Q: The target is a Colicin D immunity protein domain-containing protein from the Chryseobacterium group.

Its sequence, possibly a single domain, is: MNITRRELINICNRFLDDKISKEEIIHFATSVMFDDEDKYECEDEIVEEILAQWDNVHTQSKINTNSIKLLRNALLKMEL

The starting antibody Fv, numbered sequentially along each chain, is: VH: QVQLLESGAELARPGASVKLSCKASGYTGTIPVMQWVRQRPGQGLEWIGAINARKGLTRYSQKFKGKATLTADTSSSTASMQLSSLASEDSAVYYCARISDKNSYWGQGTSVTVSS VL: DIQMTQSPSSLSASLGGKVTITCKANQDIGNYLAWYQHKPGKGPRLLIYYASDLQSGISSRFSGSGSGRDYSFSISNLEPEDAATYYCLQTVYYPRTFGGGTKLEIK

The two are predicted to dock like this:
Amino acid sequence: MNITRRELINICNRFLDDKISKEEIIHFATSVMFDDEDKYECEDEIVEEILAQWDNVHTQSKINTNSIKLLRNALLKMEL
Amino acid sequence: QVQLLESGAELARPGASVKLSCKASGYTGTIPVMQWVRQRPGQGLEWIGAINARKGLTRYSQKFKGKATLTADTSSSTASMQLSSLASEDSAVYYCARISDKNSYWGQGTSVTVSS
Amino acid sequence: DIQMTQSPSSLSASLGGKVTITCKANQDIGNYLAWYQHKPGKGPRLLIYYASDLQSGISSRFSGSGSGRDYSFSISNLEPEDAATYYCLQTVYYPRTFGGGTKLEIK
């Protein structure tokens, strides 16, 4: 699975819709960063940086409604 | 079929270092993410750290920062853990393992004995 | 690091009985919790993942439940081979964290 900016936008929307939890986002990020089953590809440096922040104990507090909304909006602008 | 084969038993004096190795077989190309766990005599399992050699990532339990150093050699599919400044409380069986949500593969364990 | 408090530390029970073991995390772990069985001379064996999902090949006598910070594990119809030490493991954060373990004896 290729992890794209569109995929991150979908994750952000699901979080804002209460469909997934903070822990599900963290688990996804750690699963991508520590993937040894060739389940995930990440060729986009911006996507990889966001996943690294979600995996980092010092930045995981930014998985909250306000910050995720700002991130989702920034990603949407990049897709224009 | 994944198999993890650990290096042999170690005897060390306090203050010394040892390097344990774990060879993965049944993988093609890149060594898998390897995790390390210890069990002291009469104690429970303690998670030490993990290494993803492909991405150059390591994670350590806070207790083992400065004690354990994880490395890996992709050409030989071998992960290694160096334990430094050994003390008697480091006497334990050390496991390498591949642990994910549904995967659980473990080496046979390596005994480390630290005695004065 | 996430703290996992497992209780009891040891427990003795009769054949055919039922036991329950608990784990409490010091923060929400989102059901990313596994239960392991460990016998001397063998590597740990995964029984349950994602708090309640039974691993392939594991007897339905083993079960798990819970959410948030509080999780339980039960063995019904105890058999002699159930004598082992059992561990919870949170599987969402690095570093991973085991509970302290529960030694089960069958009398």

A: All the structures and binding outcomes here are computer predictions, not measurements.

Q: Is light Y93N predicted to be an improvement or a regression over the starting design?

A: An improvement. In CDR-L3, the tyrosine lies against target I26 and Q60. Asparagine keeps I26 and trades Q60 for T30, so a small polar side chain may fit better beside this helix. The heavy chain adjusts too: N52 moves its backbone hydrogen bond from target M33 to F34, K55 bonds to the M33 backbone, and V33 lets go of target D36. This design becomes the current lead.

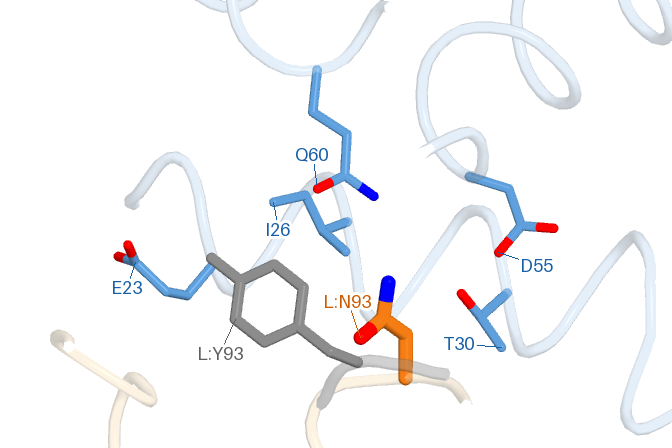
Light Y93N near target E23, I26, T30, D55 and Q60, with the old side chain gray, the new one orange and target residues blue. In every panel, a dashed line is a polar contact in that particular model; only those that persist from model to model count as bonds in the text.

Q: Does light Y32F impair predicted binding?

A: No, it improves it. This CDR-L1 tyrosine rests on target E24 and H27. Phenylalanine keeps both and adds E23. The ring seems to be what is useful here, and dropping the hydroxyl may let it settle better against the helix. Y32F is carried forward.

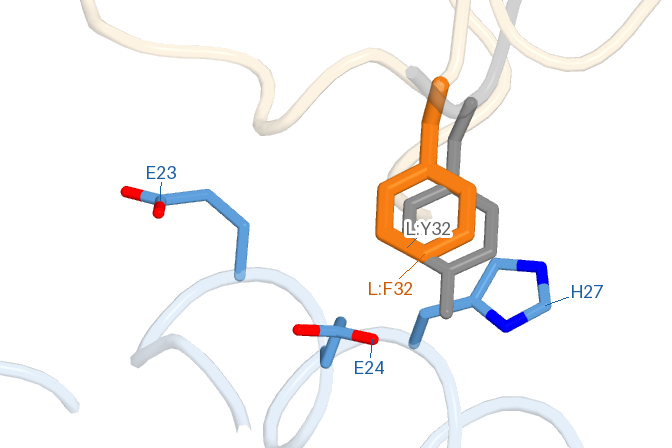
Light Y32F with target E23, E24 and H27.

Q: If we make light Y94M, do we expect to lose affinity?

A: No, predicted affinity is kept. The CDR-L3 tyrosine touches target T30, F34 and D35, and hydrogen-bonds to D35. Methionine retains only T30 and F34, which suggests that covering those residues matters more than the bond. With no gain, the current lead keeps tyrosine.

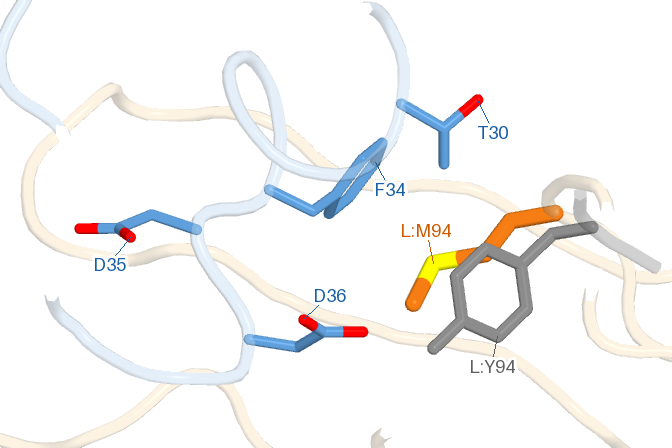
Light Y94M with target T30, F34, D35 and D36.

Q: Does modelled binding survive heavy I51A, heavy R59P and light G30P intact?

A: No, it weakens. In CDR-H2, proline 59 still meets target F34 but cannot make arginine's salt bridge to target D55, and alanine 51 loses isoleucine's faint touch on F34. Light P30 gains packing against target E23 and E24, while heavy K55 finds a salt bridge to target E48. The lost D55 bridge is a plausible cause, though prolines can also strain loops and the effects cannot be separated. None is kept.

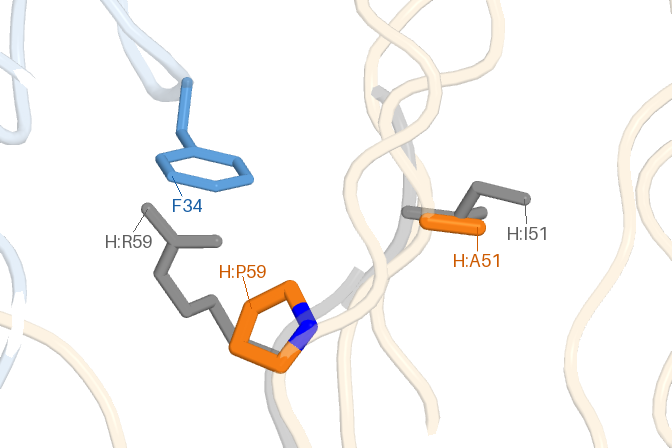
Heavy R59P and I51A near target F34, with the old binder laid onto the new pose.

Q: Which way does predicted binding move with heavy R98L and S100G?

A: Neither way. In the current lead, both CDR-H3 residues only graze target E37, and their replacements make no consistent contact, so there seems little to lose. Light T91 and V92 gain backbone hydrogen bonds to target H27, without a net benefit. The current lead stays.

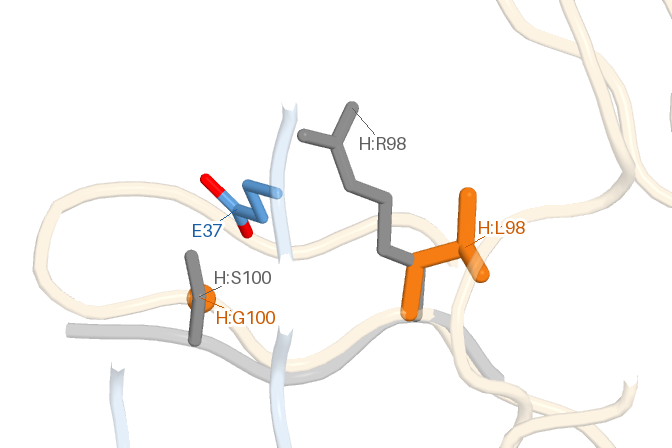
Heavy S100G and R98L near target E37.

Q: Are light G30S, V92I and Y94R together a predicted improvement or a regression?

A: A large regression. Serine 30 only brushes the target, as glycine does. Isoleucine 92 meets target E23 instead of I26, giving up a hydrophobic partner. Arginine 94 hydrogen-bonds to target T30 and still touches F34, but loses D35. Since methionine also loses D35 harmlessly, a charge beside F34 or the lost I26 packing is a likelier explanation, although neither is isolated. All three are dropped.

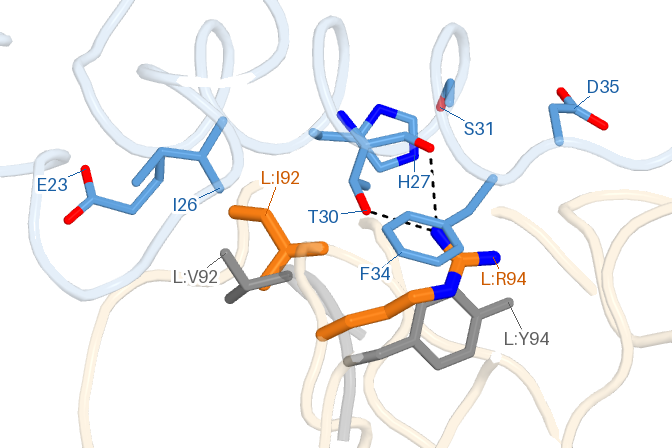
Light Y94R and V92I with target E23, I26, H27, T30, S31, F34 and D35.

Q: Does heavy R54K impair binding in the model?

A: No, predicted binding is left intact. This CDR-H2 arginine forms a salt bridge with target D36, and lysine forms one with D38 instead. The acidic loop offers neighbouring partners, so either positive side chain appears to serve. Arginine stays.

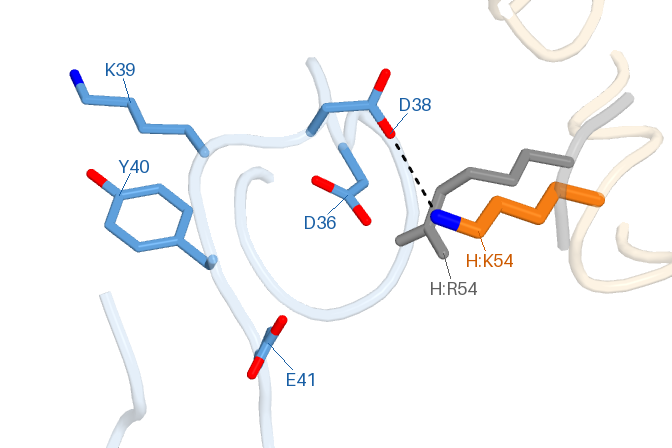
Heavy R54K with target D36, D38, K39, Y40 and E41.

Q: Would heavy R59F cost us predicted affinity?

A: Yes, it falls. Arginine both lies against target F34 and pairs with target D55. Phenylalanine preserves only the F34 contact, and light Y94 also loses target T30. Proline at this position lacks the same salt bridge, so packing alone seems insufficient. The current lead keeps R59.

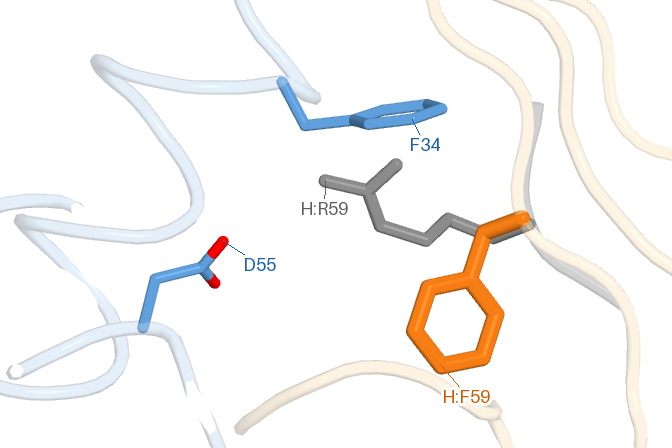
Heavy R59F with target F34 and D55.

Q: Does predicted binding come through heavy K55H and D101R intact?

A: No, it weakens greatly, and the antibody takes a different pose. In CDR-H2, lysine 55 bonds to the target V32 backbone and touches D36, whereas histidine bonds to target E48 and touches A52. In CDR-H3, aspartate 101 hydrogen-bonds to target H27, whereas arginine ends up at D36 and E37. Losing the H27 anchor may let the antibody shift, but either substitution could contribute. Neither is kept.

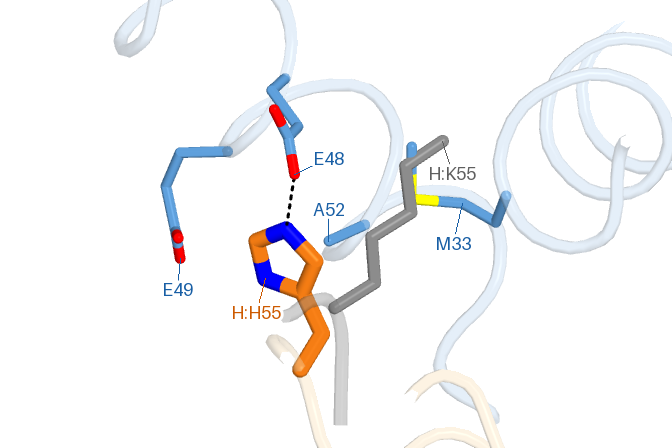
Heavy K55H with target M33, E48, E49 and A52, the old binder laid onto the new pose.

Q: For heavy K55R with K102D, what is the direction of any predicted change?

A: Upward: binding is predicted to improve. Arginine 55 replaces lysine's contacts at target V32 and D36 with packing on M33, a bond to its backbone and a salt bridge to E48. Heavy Y27 and V33 gain hydrogen bonds with target D36, although heavy N52 and light Y94 lose theirs to target F34 and D35. Position 102, in CDR-H3, has no stable contact before or after, but could influence its loop. The pair shares the credit and enters the current lead.

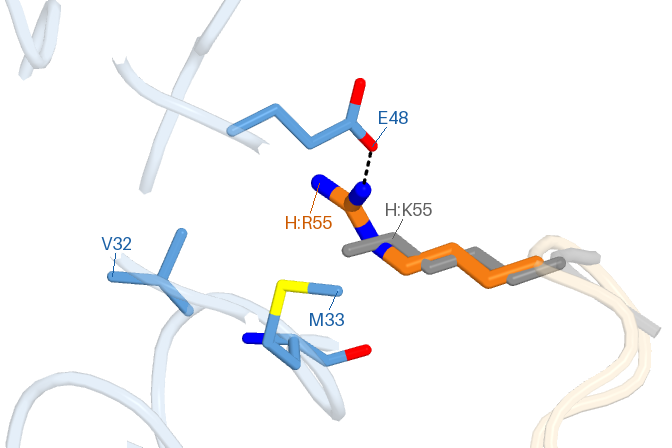
Heavy K55R with target V32, M33 and E48, the old binder laid onto the new pose.

Q: Against the current lead, is heavy D101N an improvement or a regression in the predictions?

A: A regression. Asparagine still hydrogen-bonds to target H27, but heavy Y27 and V33 lose their hold on target D36, despite some new contacts at F34 and D35. A carboxylate may be the better partner for histidine, particularly if that histidine carries some positive charge. Aspartate stays.

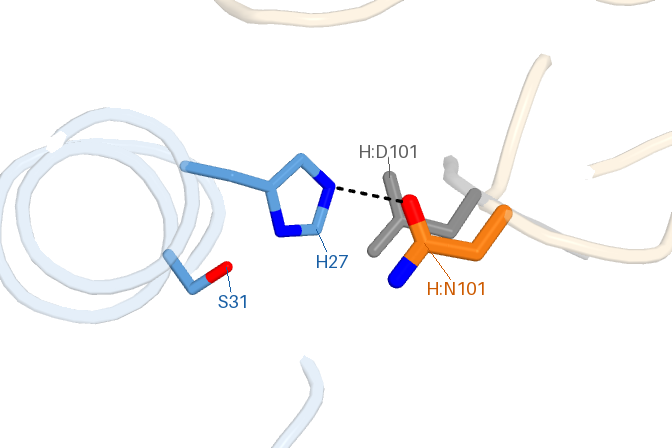
Heavy D101N with target H27 and S31.

Q: Do heavy N52Y, light I29R and light T91M impair modelled binding?

A: No, they improve it. In CDR-H2, asparagine 52 touches target F34 and bonds to the M33 backbone. Tyrosine spreads across F34, D35 and D36 and bonds to the D35 backbone. Light M91 turns a marginal contact with target H27 into a backbone hydrogen bond, while light 29 only skims target E23 in either form. Heavy P32 also gains packing on target D36. The ring's broader coverage is an appealing explanation, but the gain belongs to the group, and all three are carried forward.

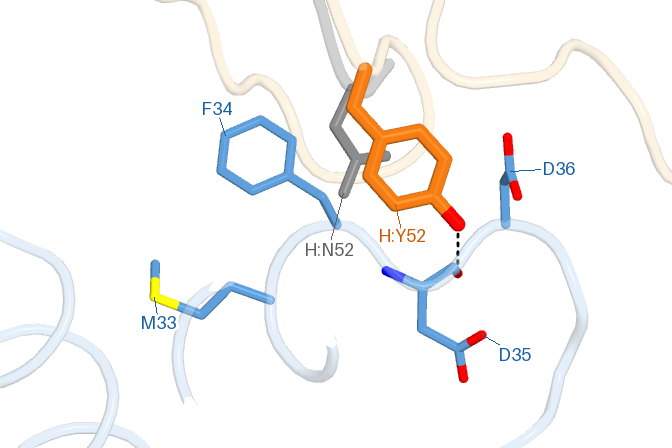
Heavy N52Y with target M33, F34, D35 and D36.

Q: If we make heavy D101R by itself, do we lose predicted affinity?

A: Yes, it falls sharply. Aspartate bonds to target H27, but with arginine no reliable binding arrangement emerges, so there are no new contacts to interpret. A long, positive side chain probably suits the histidine poorly. This substitution may also account for much of the earlier loss alongside heavy K55H. It is dropped.

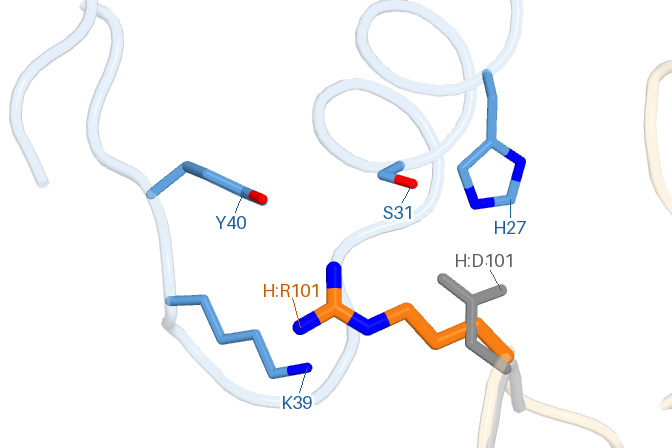
Heavy D101R near target H27, S31, K39 and Y40, the variant laid onto the earlier design's pose.

Q: Is binding expected to survive heavy Y52F and R59Y intact?

A: No, it is predicted to be far weaker, and the placement of the antibody becomes uncertain. Phenylalanine cannot offer tyrosine 52's hydroxyl to the target D35 backbone, and tyrosine cannot reproduce arginine 59's salt bridge to target D55. The earlier losses at heavy 59 make that substitution the stronger suspect, though this design cannot settle it. Neither is kept.

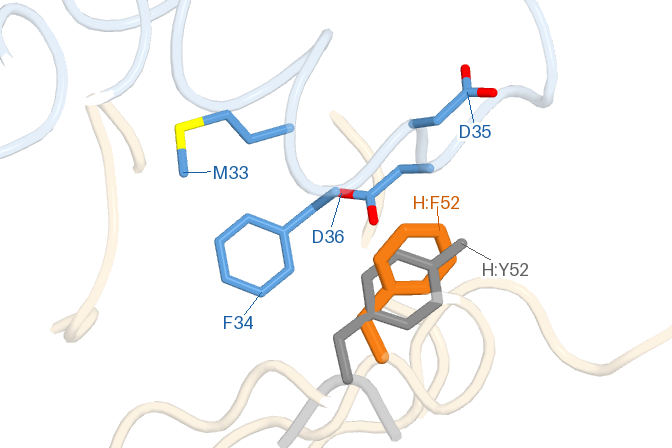
Heavy Y52F with target M33, F34, D35 and D36.

Q: In which direction do heavy D101E and light F32L take predicted binding?

A: Downward. Glutamate keeps the charge and the bond to target H27, and adds a bond to S31. Leucine keeps H27 but loses phenylalanine's contacts with target E23 and E24. That reduced coverage may be the cost, although glutamate's extra length could also matter. The current lead is unchanged.

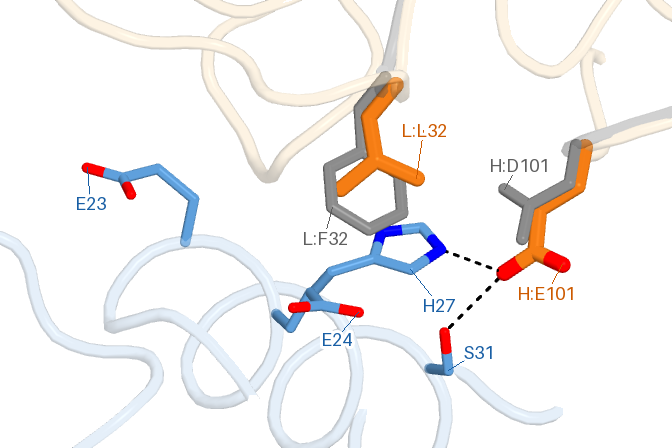
Light F32L and heavy D101E with target E23, E24, H27 and S31.

Q: Is heavy Y52F alone a predicted improvement or a regression?

A: Neither; it performs on par. Phenylalanine covers target F34, D35 and D36 as tyrosine does, lacking only the bond to the D35 backbone. The hydroxyl therefore looks dispensable, and the large loss in the paired design points to heavy R59Y, alone or in combination. Tyrosine stays.

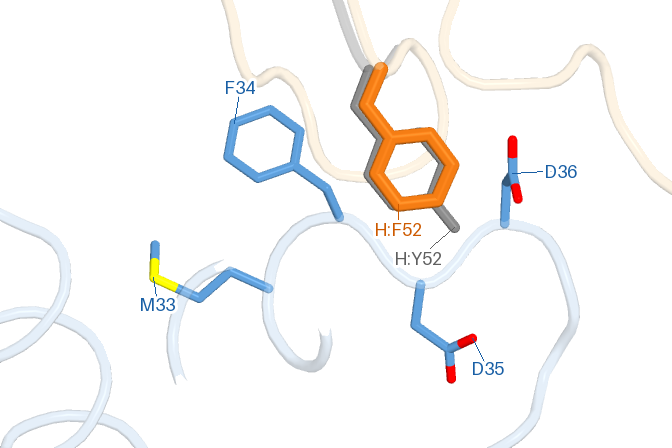
Heavy Y52F beside target M33, F34, D35 and D36.

Q: Does heavy R55K impair predicted binding?

A: No, it is left intact. In the current lead, arginine bonds to the backbone of target V32 and M33 and rests against M33. Lysine keeps the bonds and gives up the packing. Either long, positive donor seems adequate in this setting, another reason not to credit the earlier gain to arginine alone. Arginine stays.

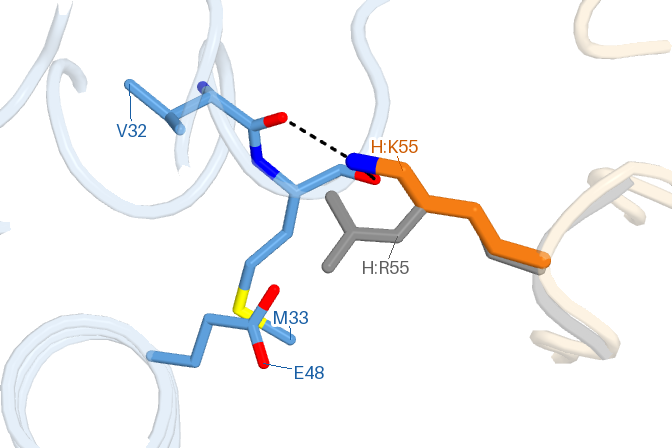
Heavy R55K with target V32, M33 and E48.

Q: Which design is best overall?

A: The current lead, which carries heavy N52Y, K55R and K102D with light I29R, Y32F, T91M and Y93N. It is predicted to bind far better than the starting design, and its interface is modelled with confidence.

Its sequence is: VH: QVQLLESGAELARPGASVKLSCKASGYTGTIPVMQWVRQRPGQGLEWIGAIYARRGLTRYSQKFKGKATLTADTSSSTASMQLSSLASEDSAVYYCARISDDNSYWGQGTSVTVSS VL: DIQMTQSPSSLSASLGGKVTITCKANQDRGNFLAWYQHKPGKGPRLLIYYASDLQSGISSRFSGSGSGRDYSFSISNLEPEDAATYYCLQMVNYPRTFGGGTKLEIK

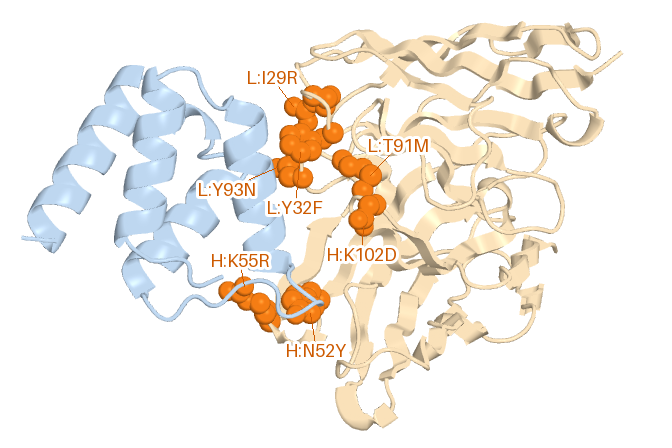
The whole final complex, with the target pale blue, the binder pale orange and side chains that differ from the start as orange spheres.

Q: What does this target want from a binder?

A: The predictions favor a grip on the helix from target E23 to F34 and on the acidic loop after it. Along the helix, they favor phenylalanine at light 32 over target E23, E24 and H27, and asparagine over tyrosine at light 93, beside target I26 and T30. Light V92 also packs against I26, and the backbones of light 91 and 92 bond to H27. Heavy 101 does best as aspartate, facing that same histidine.

Around target F34, they favor arginine at heavy 59, which combines packing with a salt bridge to target D55. Either tyrosine or phenylalanine serves at heavy 52, and tyrosine or methionine at light 94. Arginine and lysine both suit heavy 54, facing the acidic loop, and heavy 55, facing the target V32 and M33 backbone.

The clearest things to avoid are removing the charge at heavy 59 and neutralizing or reversing it at heavy 101. Leucine at light 32, isoleucine at light 92 and arginine at light 94 also merit caution, though each appears only in combination. Extra hydrogen bonds do not ensure better predicted binding; suitably placed charges and well-fitted rings seem to count for more.